User: The target is an ASCH domain-containing protein from Marinomonas.

Target sequence: MKLYRGVKTIPLDEVQENTYLKLPRKPLNSPQKLHEVADEWFEKTFGIRARSQTIFCTPDIKQALQFGKVVEIVPVFSDKSVCFIFSEEVHDFNEAIAEITDIEDSKKIKDWLESKNYTSLMEFSDIPHDFNGEIMLYCKLYRVIKK

Starting binder: QSPRRRRYLRLIQNFAENIRKYFGIEISDEQIDSILDSSSDSDSESDFFSSMFRFVRRLFGFFED

The two are predicted to dock like this:
Amino acid sequence: MKLYRGVKTIPLDEVQENTYLKLPRKPLNSPQKLHEVADEWFEKTFGIRARSQTIFCTPDIKQALQFGKVVEIVPVFSDKSVCFIFSEEVHDFNEAIAEITDIEDSKKIKDWLESKNYTSLMEFSDIPHDFNGEIMLYCKLYRVIKK
Amino acid sequence: QSPRRRRYLRLIQNFAENIRKYFGIEISDEQIDSILDSSSDSDSESDFFSSMFRFVRRLFGFFED
């Protein structure tokens, strides 16, 4: 299994910092309440604000292509804080917008998150080999491998 | 319409309603039909959502990283 990400610009240096640890991601053109409630839920559940502090990646190269130029993402494994947050029932987090009847209802957002059985894993090799959805990668450093 | 196609239509309609209500953006019936037609033969919901979000992202620039 390899992890991919679509980027607008391929960085010159192979090793990259996760800048979202210092400047958390803000949602652009997406439901802000969904983002905020989910961030709080992930923090309470796993200790990580997974929507604002992670690198979004996927083993599905077709999914990555939707965002730009595809690169491979490899976390720096000497970092013991690395973890992978995902759900086998969610391919794209924005599925919530189609499945929740009122996307600004905090209770409905939390119920949706609970229903998806999200997982946090510290070992890349423990991710199911047939998983093909979005993975929220928490890390300090990662490598970008050009395709 | 097959039961799968009817379910996909309901998902697209609910998505469109959330976008209209909270972003003030109208997704037309023609656009809903286009999304449905481009994604309706999907055997899995993940393929359906992938197709829908690709279409929506292309039209409106939503859900950028």

Advisor: All structures and binding effects here are computed predictions, not experimental measurements.

User: Is the interaction likely to be reinforced by isoleucine in place of the binder's Phe49 and glutamate in place of its Arg57?

Advisor: No, it is likely undermined severely. Ile49 still touches target Glu95 and Ala98 but misses Glu99. Glu57 gives up arginine's hydrogen bond to target Gln66 and its contact with Phe67. Either loss could matter, and the starting binder remains the best design so far.

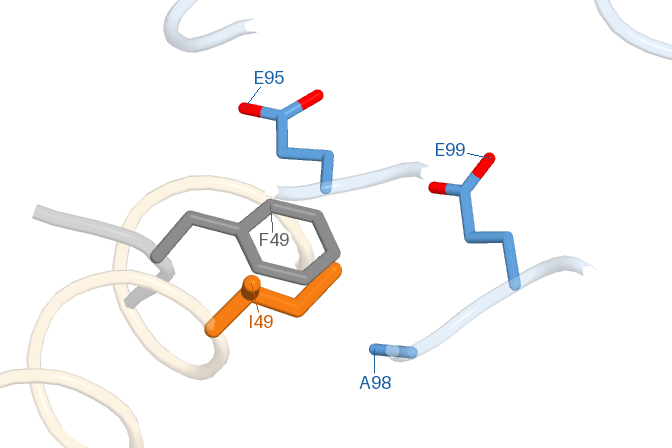
Isoleucine (orange) in place of Phe49 (gray), with target Glu95, Ala98 and Glu99 in blue. Only one of the repeated predictions is pictured each time, with dashes for its possible hydrogen bonds; the description keeps to bonds found in a majority of the models.

User: Are tyrosine in place of Phe53 and tryptophan in place of Arg57 predicted to strengthen or weaken binding?

Advisor: They are predicted to weaken it greatly. The ring at 53 leaves target Asn94 and Glu95 for Gln66 and Phe67. Trp57 only grazes target Phe67, and binder Asp65 loses its salt bridges to target Arg5 and Arg25.

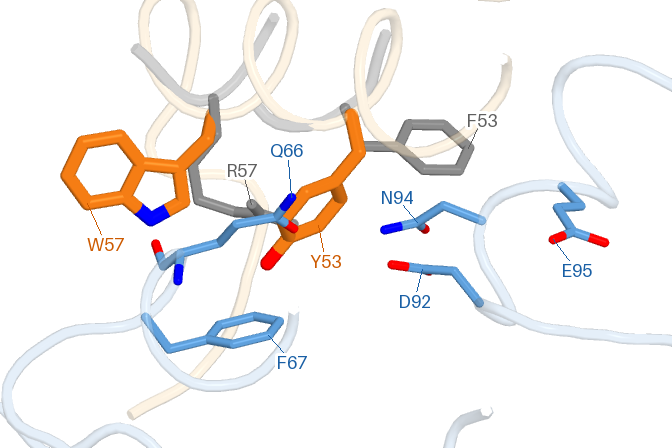
Tyrosine in place of Phe53 and tryptophan in place of Arg57, near target Gln66, Phe67 and Asn94.

User: With asparagine in place of Glu45 and threonine in place of Phe49, can the variant out-bind the best design so far?

Advisor: No, it is predicted to fall short. Asn45 removes a negative charge near target Glu99, but the small Thr49 reaches only target Glu95, losing Ala98 and Glu99. Lost packing probably outweighs any relief from repulsion.

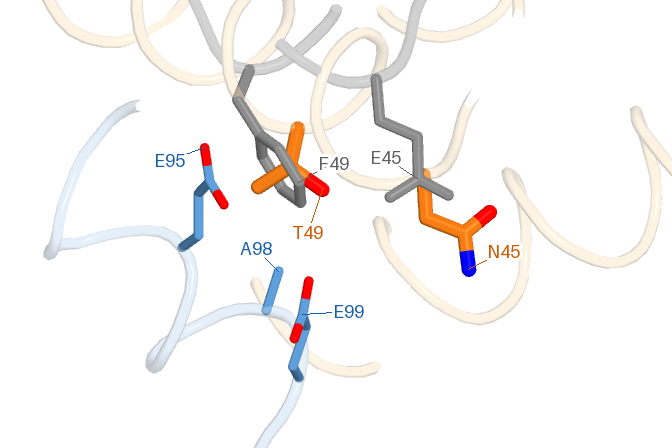
Threonine in place of Phe49 and asparagine in place of Glu45, with target Glu95, Ala98 and Glu99.

User: Predict how affinity shifts with tyrosine in place of Phe23 and isoleucine in place of Phe49.

Advisor: Downward; it likely drops steeply. Tyr23 adds a hydrogen bond to target Ser30's backbone, and Ile49 keeps phenylalanine's partners this time. However, binder Phe53 loses target Asp92 and Glu95 in both Ile49 trials, suggesting that isoleucine unsettles neighboring packing.

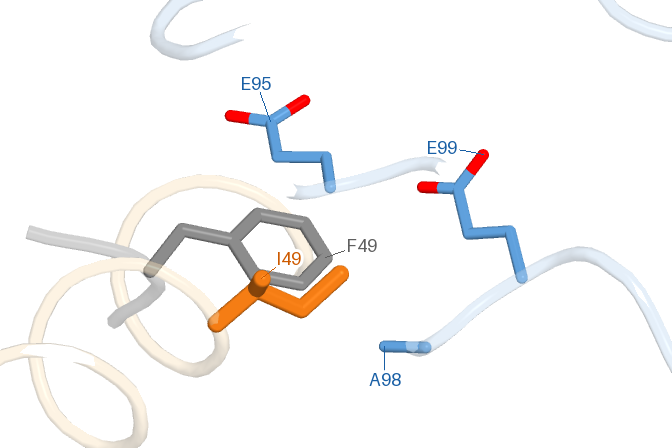
Isoleucine in place of Phe49, beside target Glu95, Ala98 and Glu99.

User: How does the binder fare with methionine in place of Phe15 and leucine in place of Phe62?

Advisor: About equally in predicted binding, so neither is kept. Met15 still rests against target Ile97 and Ala98, and Leu62 against target Asn29. Neither contact appears to require an aromatic ring.

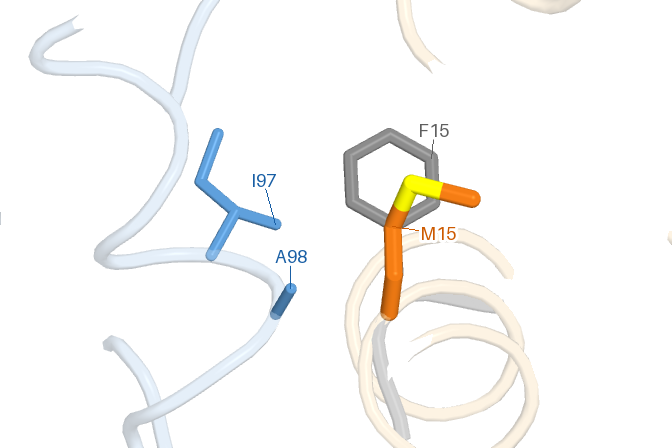
Methionine in place of Phe15, with target Ile97 and Ala98.

User: Are glutamine in place of Asn18 and tyrosine in place of Phe23 likely to reinforce the interaction?

Advisor: No, they likely undermine it. Gln18 preserves the hydrogen bonds to the target backbone at Ile97, Ile100 and Ile103, while Tyr23 adds one at target Ser30. These contacts do not explain the decline.

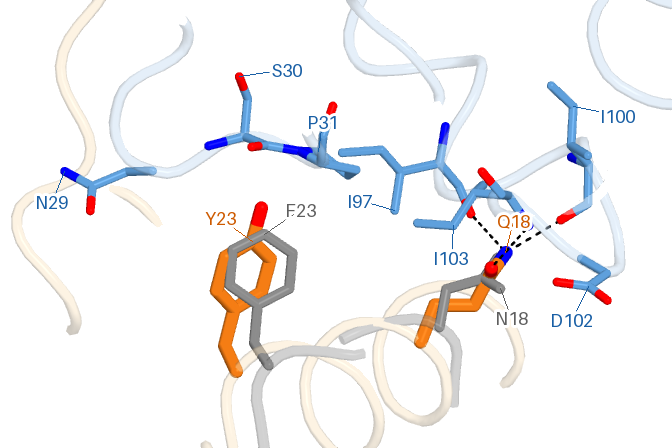
Glutamine in place of Asn18 and tyrosine in place of Phe23, near target Ser30, Ile97, Ile100 and Ile103.

User: Should asparagine in place of Phe49 and proline in place of Phe63 strengthen or weaken binding?

Advisor: The prediction is much weaker binding. Asn49 hydrogen-bonds to target Glu95 but abandons Ala98 and Glu99. Pro63 loses the backbone pairing with target Asn29 and the packing against Ser30, Asn94 and Ile97, touching Phe67 instead. Proline's constrained backbone may suit this loop poorly.

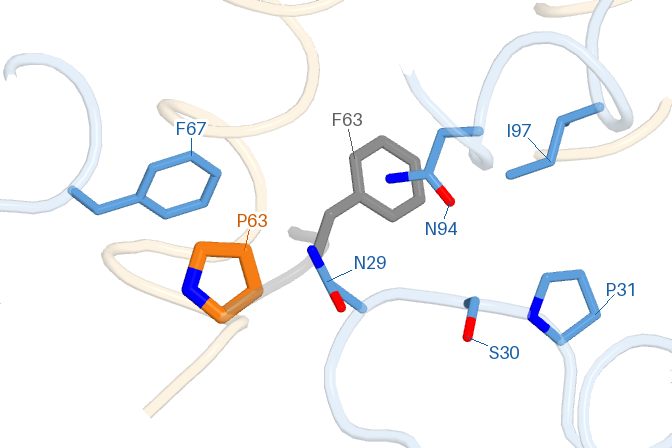
Proline in place of Phe63, with target Asn29, Ser30, Phe67, Asn94 and Ile97.

User: Can a variant with phenylalanine in place of Tyr22 and tyrosine in place of Phe63 out-bind the best design so far?

Advisor: No, its modelled binding falls short. Lacking a hydroxyl, Phe22 loses the hydrogen bond to target Asp102. Tyr63 touches target Asn29 but loses the backbone pairing and other packing, perhaps because its hydroxyl fits poorly there.

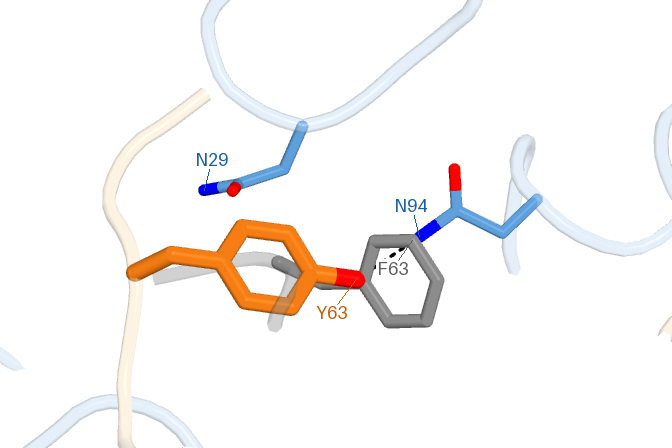
Tyrosine in place of Phe63, near target Asn29 and Asn94, with the old binder overlaid on the new pose.

User: Which way does affinity move with leucine in place of Phe15 and glutamine in place of Gly61?

Advisor: Downward; it likely falls sharply. Leu15 retains target Ile97 and Ala98, but Gln61 finds no lasting partner, and target Asn29 now meets binder Phe60 instead of Phe62. The loop may rearrange, though neither mutation is tested alone.

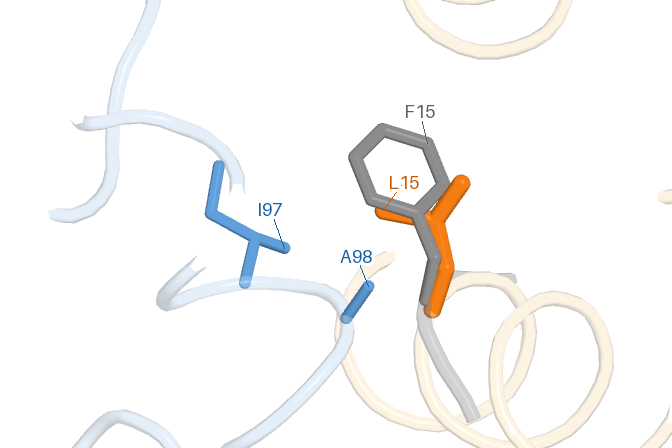
Leucine in place of Phe15, beside target Ile97 and Ala98.

User: Describe how the binder fares with glutamine in place of Phe15 and methionine in place of Phe53.

Advisor: It is predicted to fare far worse. Gln15 still meets target Ile97 and Ala98, but a polar amide probably suits those nonpolar side chains poorly. Met53 keeps target Asn94 while losing Asp92 and Glu95.

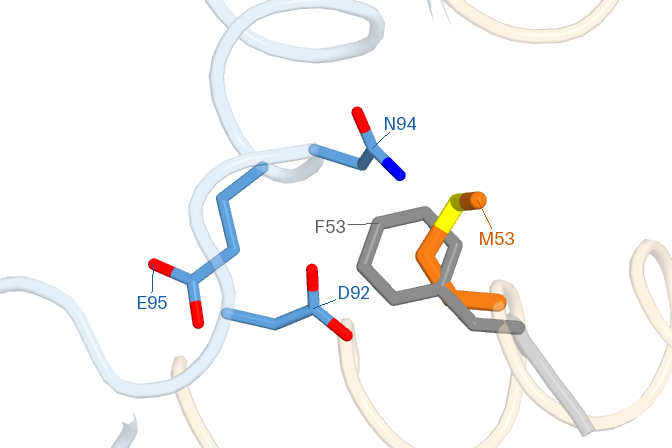
Methionine in place of Phe53, with target Asp92, Asn94 and Glu95.

User: Is the interaction likely reinforced by glutamine in place of Arg54 and threonine in place of Gly61?

Advisor: No, it is likely left about as is, and the starting binder stays. Either residue at 54 only brushes target Gln66. Thr61 turns a glancing contact with target Asn29 into a backbone hydrogen bond, without evident benefit.

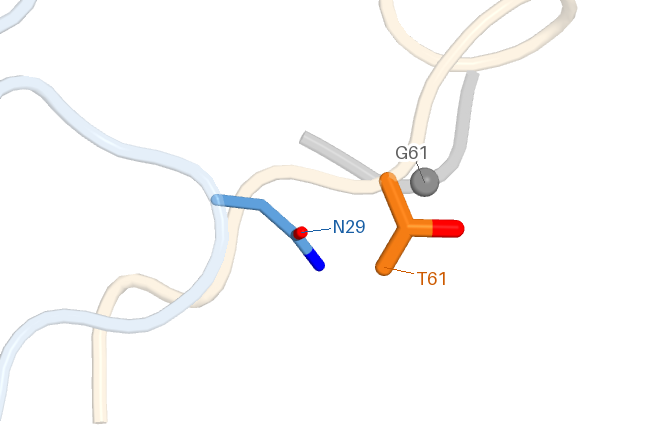
Threonine in place of Gly61, beside target Asn29.

User: Are methionine in place of Asn18 and arginine in place of Phe49 predicted to strengthen or weaken binding?

Advisor: They are predicted to weaken it drastically. The binder cannot be placed reliably, so its new contacts are unknown. Methionine's side chain cannot reproduce Asn18's hydrogen bonds to the target backbone, which may contribute.

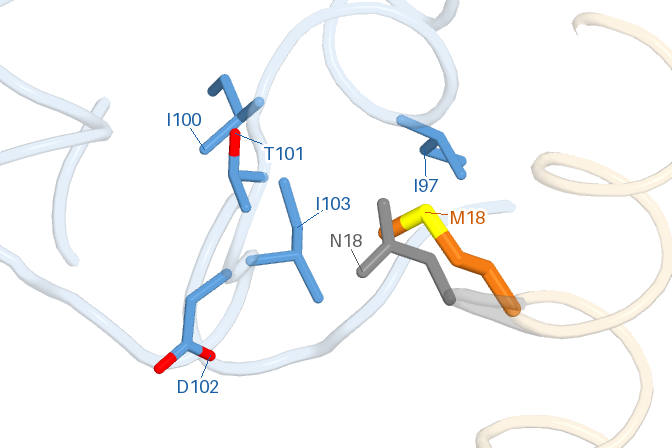
Methionine in place of Asn18, with target Ile97, Ile100 and Ile103.

User: With leucine in place of Phe53 and methionine in place of Phe62, can the variant out-bind the best design so far?

Advisor: Yes, it is predicted to, and both mutations carry forward. Leu53 keeps target Asp92 and Asn94 while releasing Glu95, and Met62 still touches target Asn29. Binder Ile19 now meets target Ile97, binder Ser50 hydrogen-bonds to target His91, and binder Arg57 forms a salt bridge with target Asp92. The smaller leucine may let its helix settle better, but the credit belongs to the pair.

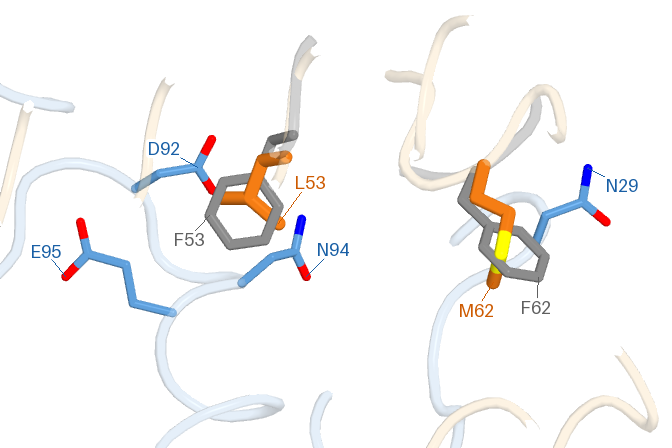
Leucine in place of Phe53 and methionine in place of Phe62, near target Asn29, Asp92 and Asn94.

User: Predict the shift in affinity with aspartate in place of Ser50 and glutamate in place of Phe63.

Advisor: Downward; a large drop is likely. Asp50 keeps the hydrogen bond to target His91 but sits near the target's similarly charged Asp60. Glu63 leaves target Asn29, Ser30, Asn94 and Ile97 for Lys8, suggesting that a carboxylate cannot fill the ring's site.

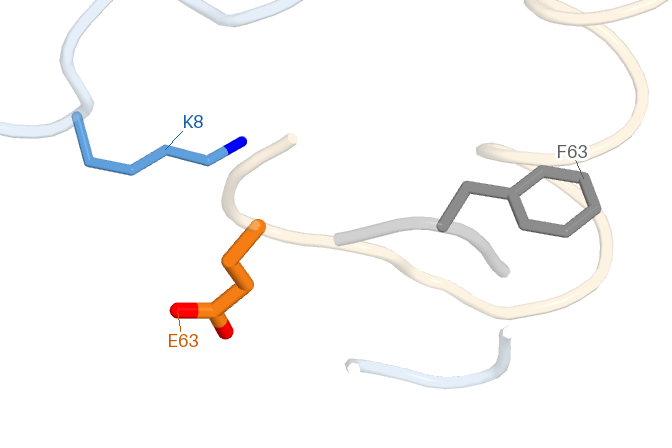
Glutamate in place of Phe63, near target Lys8, with the old binder overlaid on the new pose.

User: How does the binder fare with arginine in place of Leu53 and glutamate in place of Arg54?

Advisor: Much worse, by prediction. Arg53 turns from target Asp92 and Asn94 toward Gln66 and Phe67, forming no salt bridge, while Glu54 has only a faint contact with target Gln66. Binder Ser50 also loses its hydrogen bond to target His91.

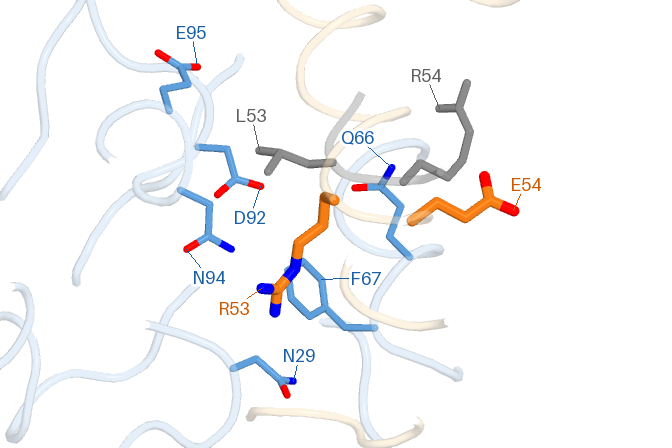
Arginine in place of Leu53 and glutamate in place of Arg54, with target Gln66, Phe67, Asp92 and Asn94.

User: Are glutamine in place of Asn18 and phenylalanine in place of Leu53 likely to reinforce the interaction?

Advisor: No, they likely undermine it. Gln18 maintains the bonds to the target backbone, and Phe53 regains target Glu95, but binder Ile19 loses target Ile97. This fits a preference for leucine at 53, although glutamine could share the blame.

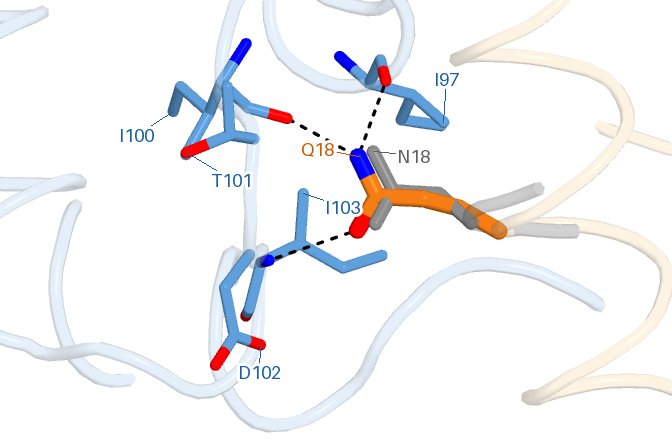
Glutamine in place of Asn18, beside target Ile97, Ile100 and Ile103.

User: Should glutamine in place of Asn18 and tyrosine in place of Phe49 strengthen or weaken binding?

Advisor: They are predicted to strengthen it, and both join the best design so far. Tyr49 preserves the ring's packing against target Glu95, Ala98 and Glu99 and adds a hydrogen bond to Glu99, although binder Arg7 loses its salt bridge there. Gln18 keeps asparagine's partners, and binder Asn14 and Glu64 gain hydrogen bonds to the target backbone at Ile97 and Leu28, respectively. Since the other Gln18 trials lose ground, tyrosine is a plausible contributor, but no trial isolates it.

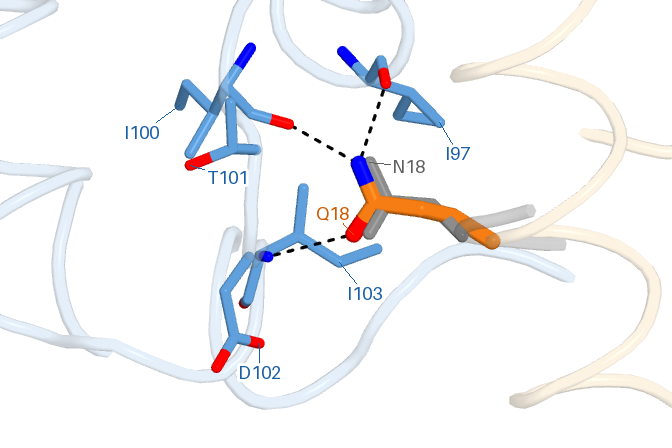
Glutamine in place of Asn18, with target Ile97, Ile100 and Ile103.

User: Can a variant with lysine in place of Glu45 and glutamate in place of Phe63 out-bind the best design so far?

Advisor: No, it is expected to fall far short. Lys45 turns repulsion from target Glu99 into a salt bridge, but approaches the target's positive Lys116. Glu63 loses the ring's packing and the backbone pairing with target Asn29, which probably outweighs any gain.

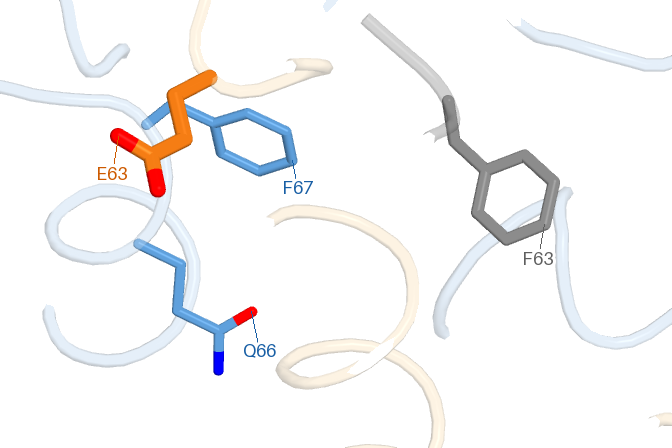
Glutamate in place of Phe63, near target Gln66 and Phe67, with the old binder overlaid on the new pose.

User: Which design is best overall?

Advisor: The best predicted binder differs from the start by Gln18, Tyr49, Leu53 and Met62: QSPRRRRYLRLIQNFAEQIRKYFGIEISDEQIDSILDSSSDSDSESDFYSSMLRFVRRLFGMFED

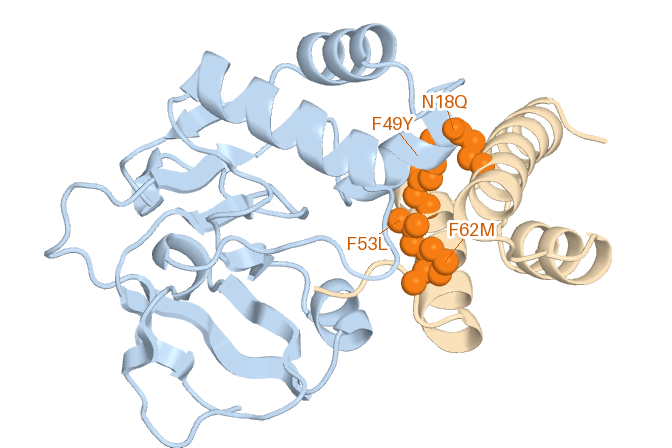
The final complex, with the target pale blue, the binder pale orange and the mutated side chains as orange spheres.

User: What does this target want from a binder?

Advisor: With the caution that every mutation comes paired, the predictions favor a first helix with phenylalanine or methionine at 15 against target Ile97 and Ala98, amides at 14 and 18 bonding to the target backbone, and tyrosine at 22 reaching target Asp102.

On the third helix, they favor an aromatic ring at 49 across target Glu95, Ala98 and Glu99, a nonpolar residue such as leucine at 53 touching both target Asp92 and Asn94, and arginine at 57 between target Gln66 and Asp92. In the tail, they favor Phe63 against target Ser30, Asn94 and Ile97, with binder Asp65 pairing with target Arg5 and Arg25.

They disfavor removing the ring at 49, putting polar or charged groups at 53, and replacing Phe63, even when the variant gains a hydrogen bond or salt bridge elsewhere.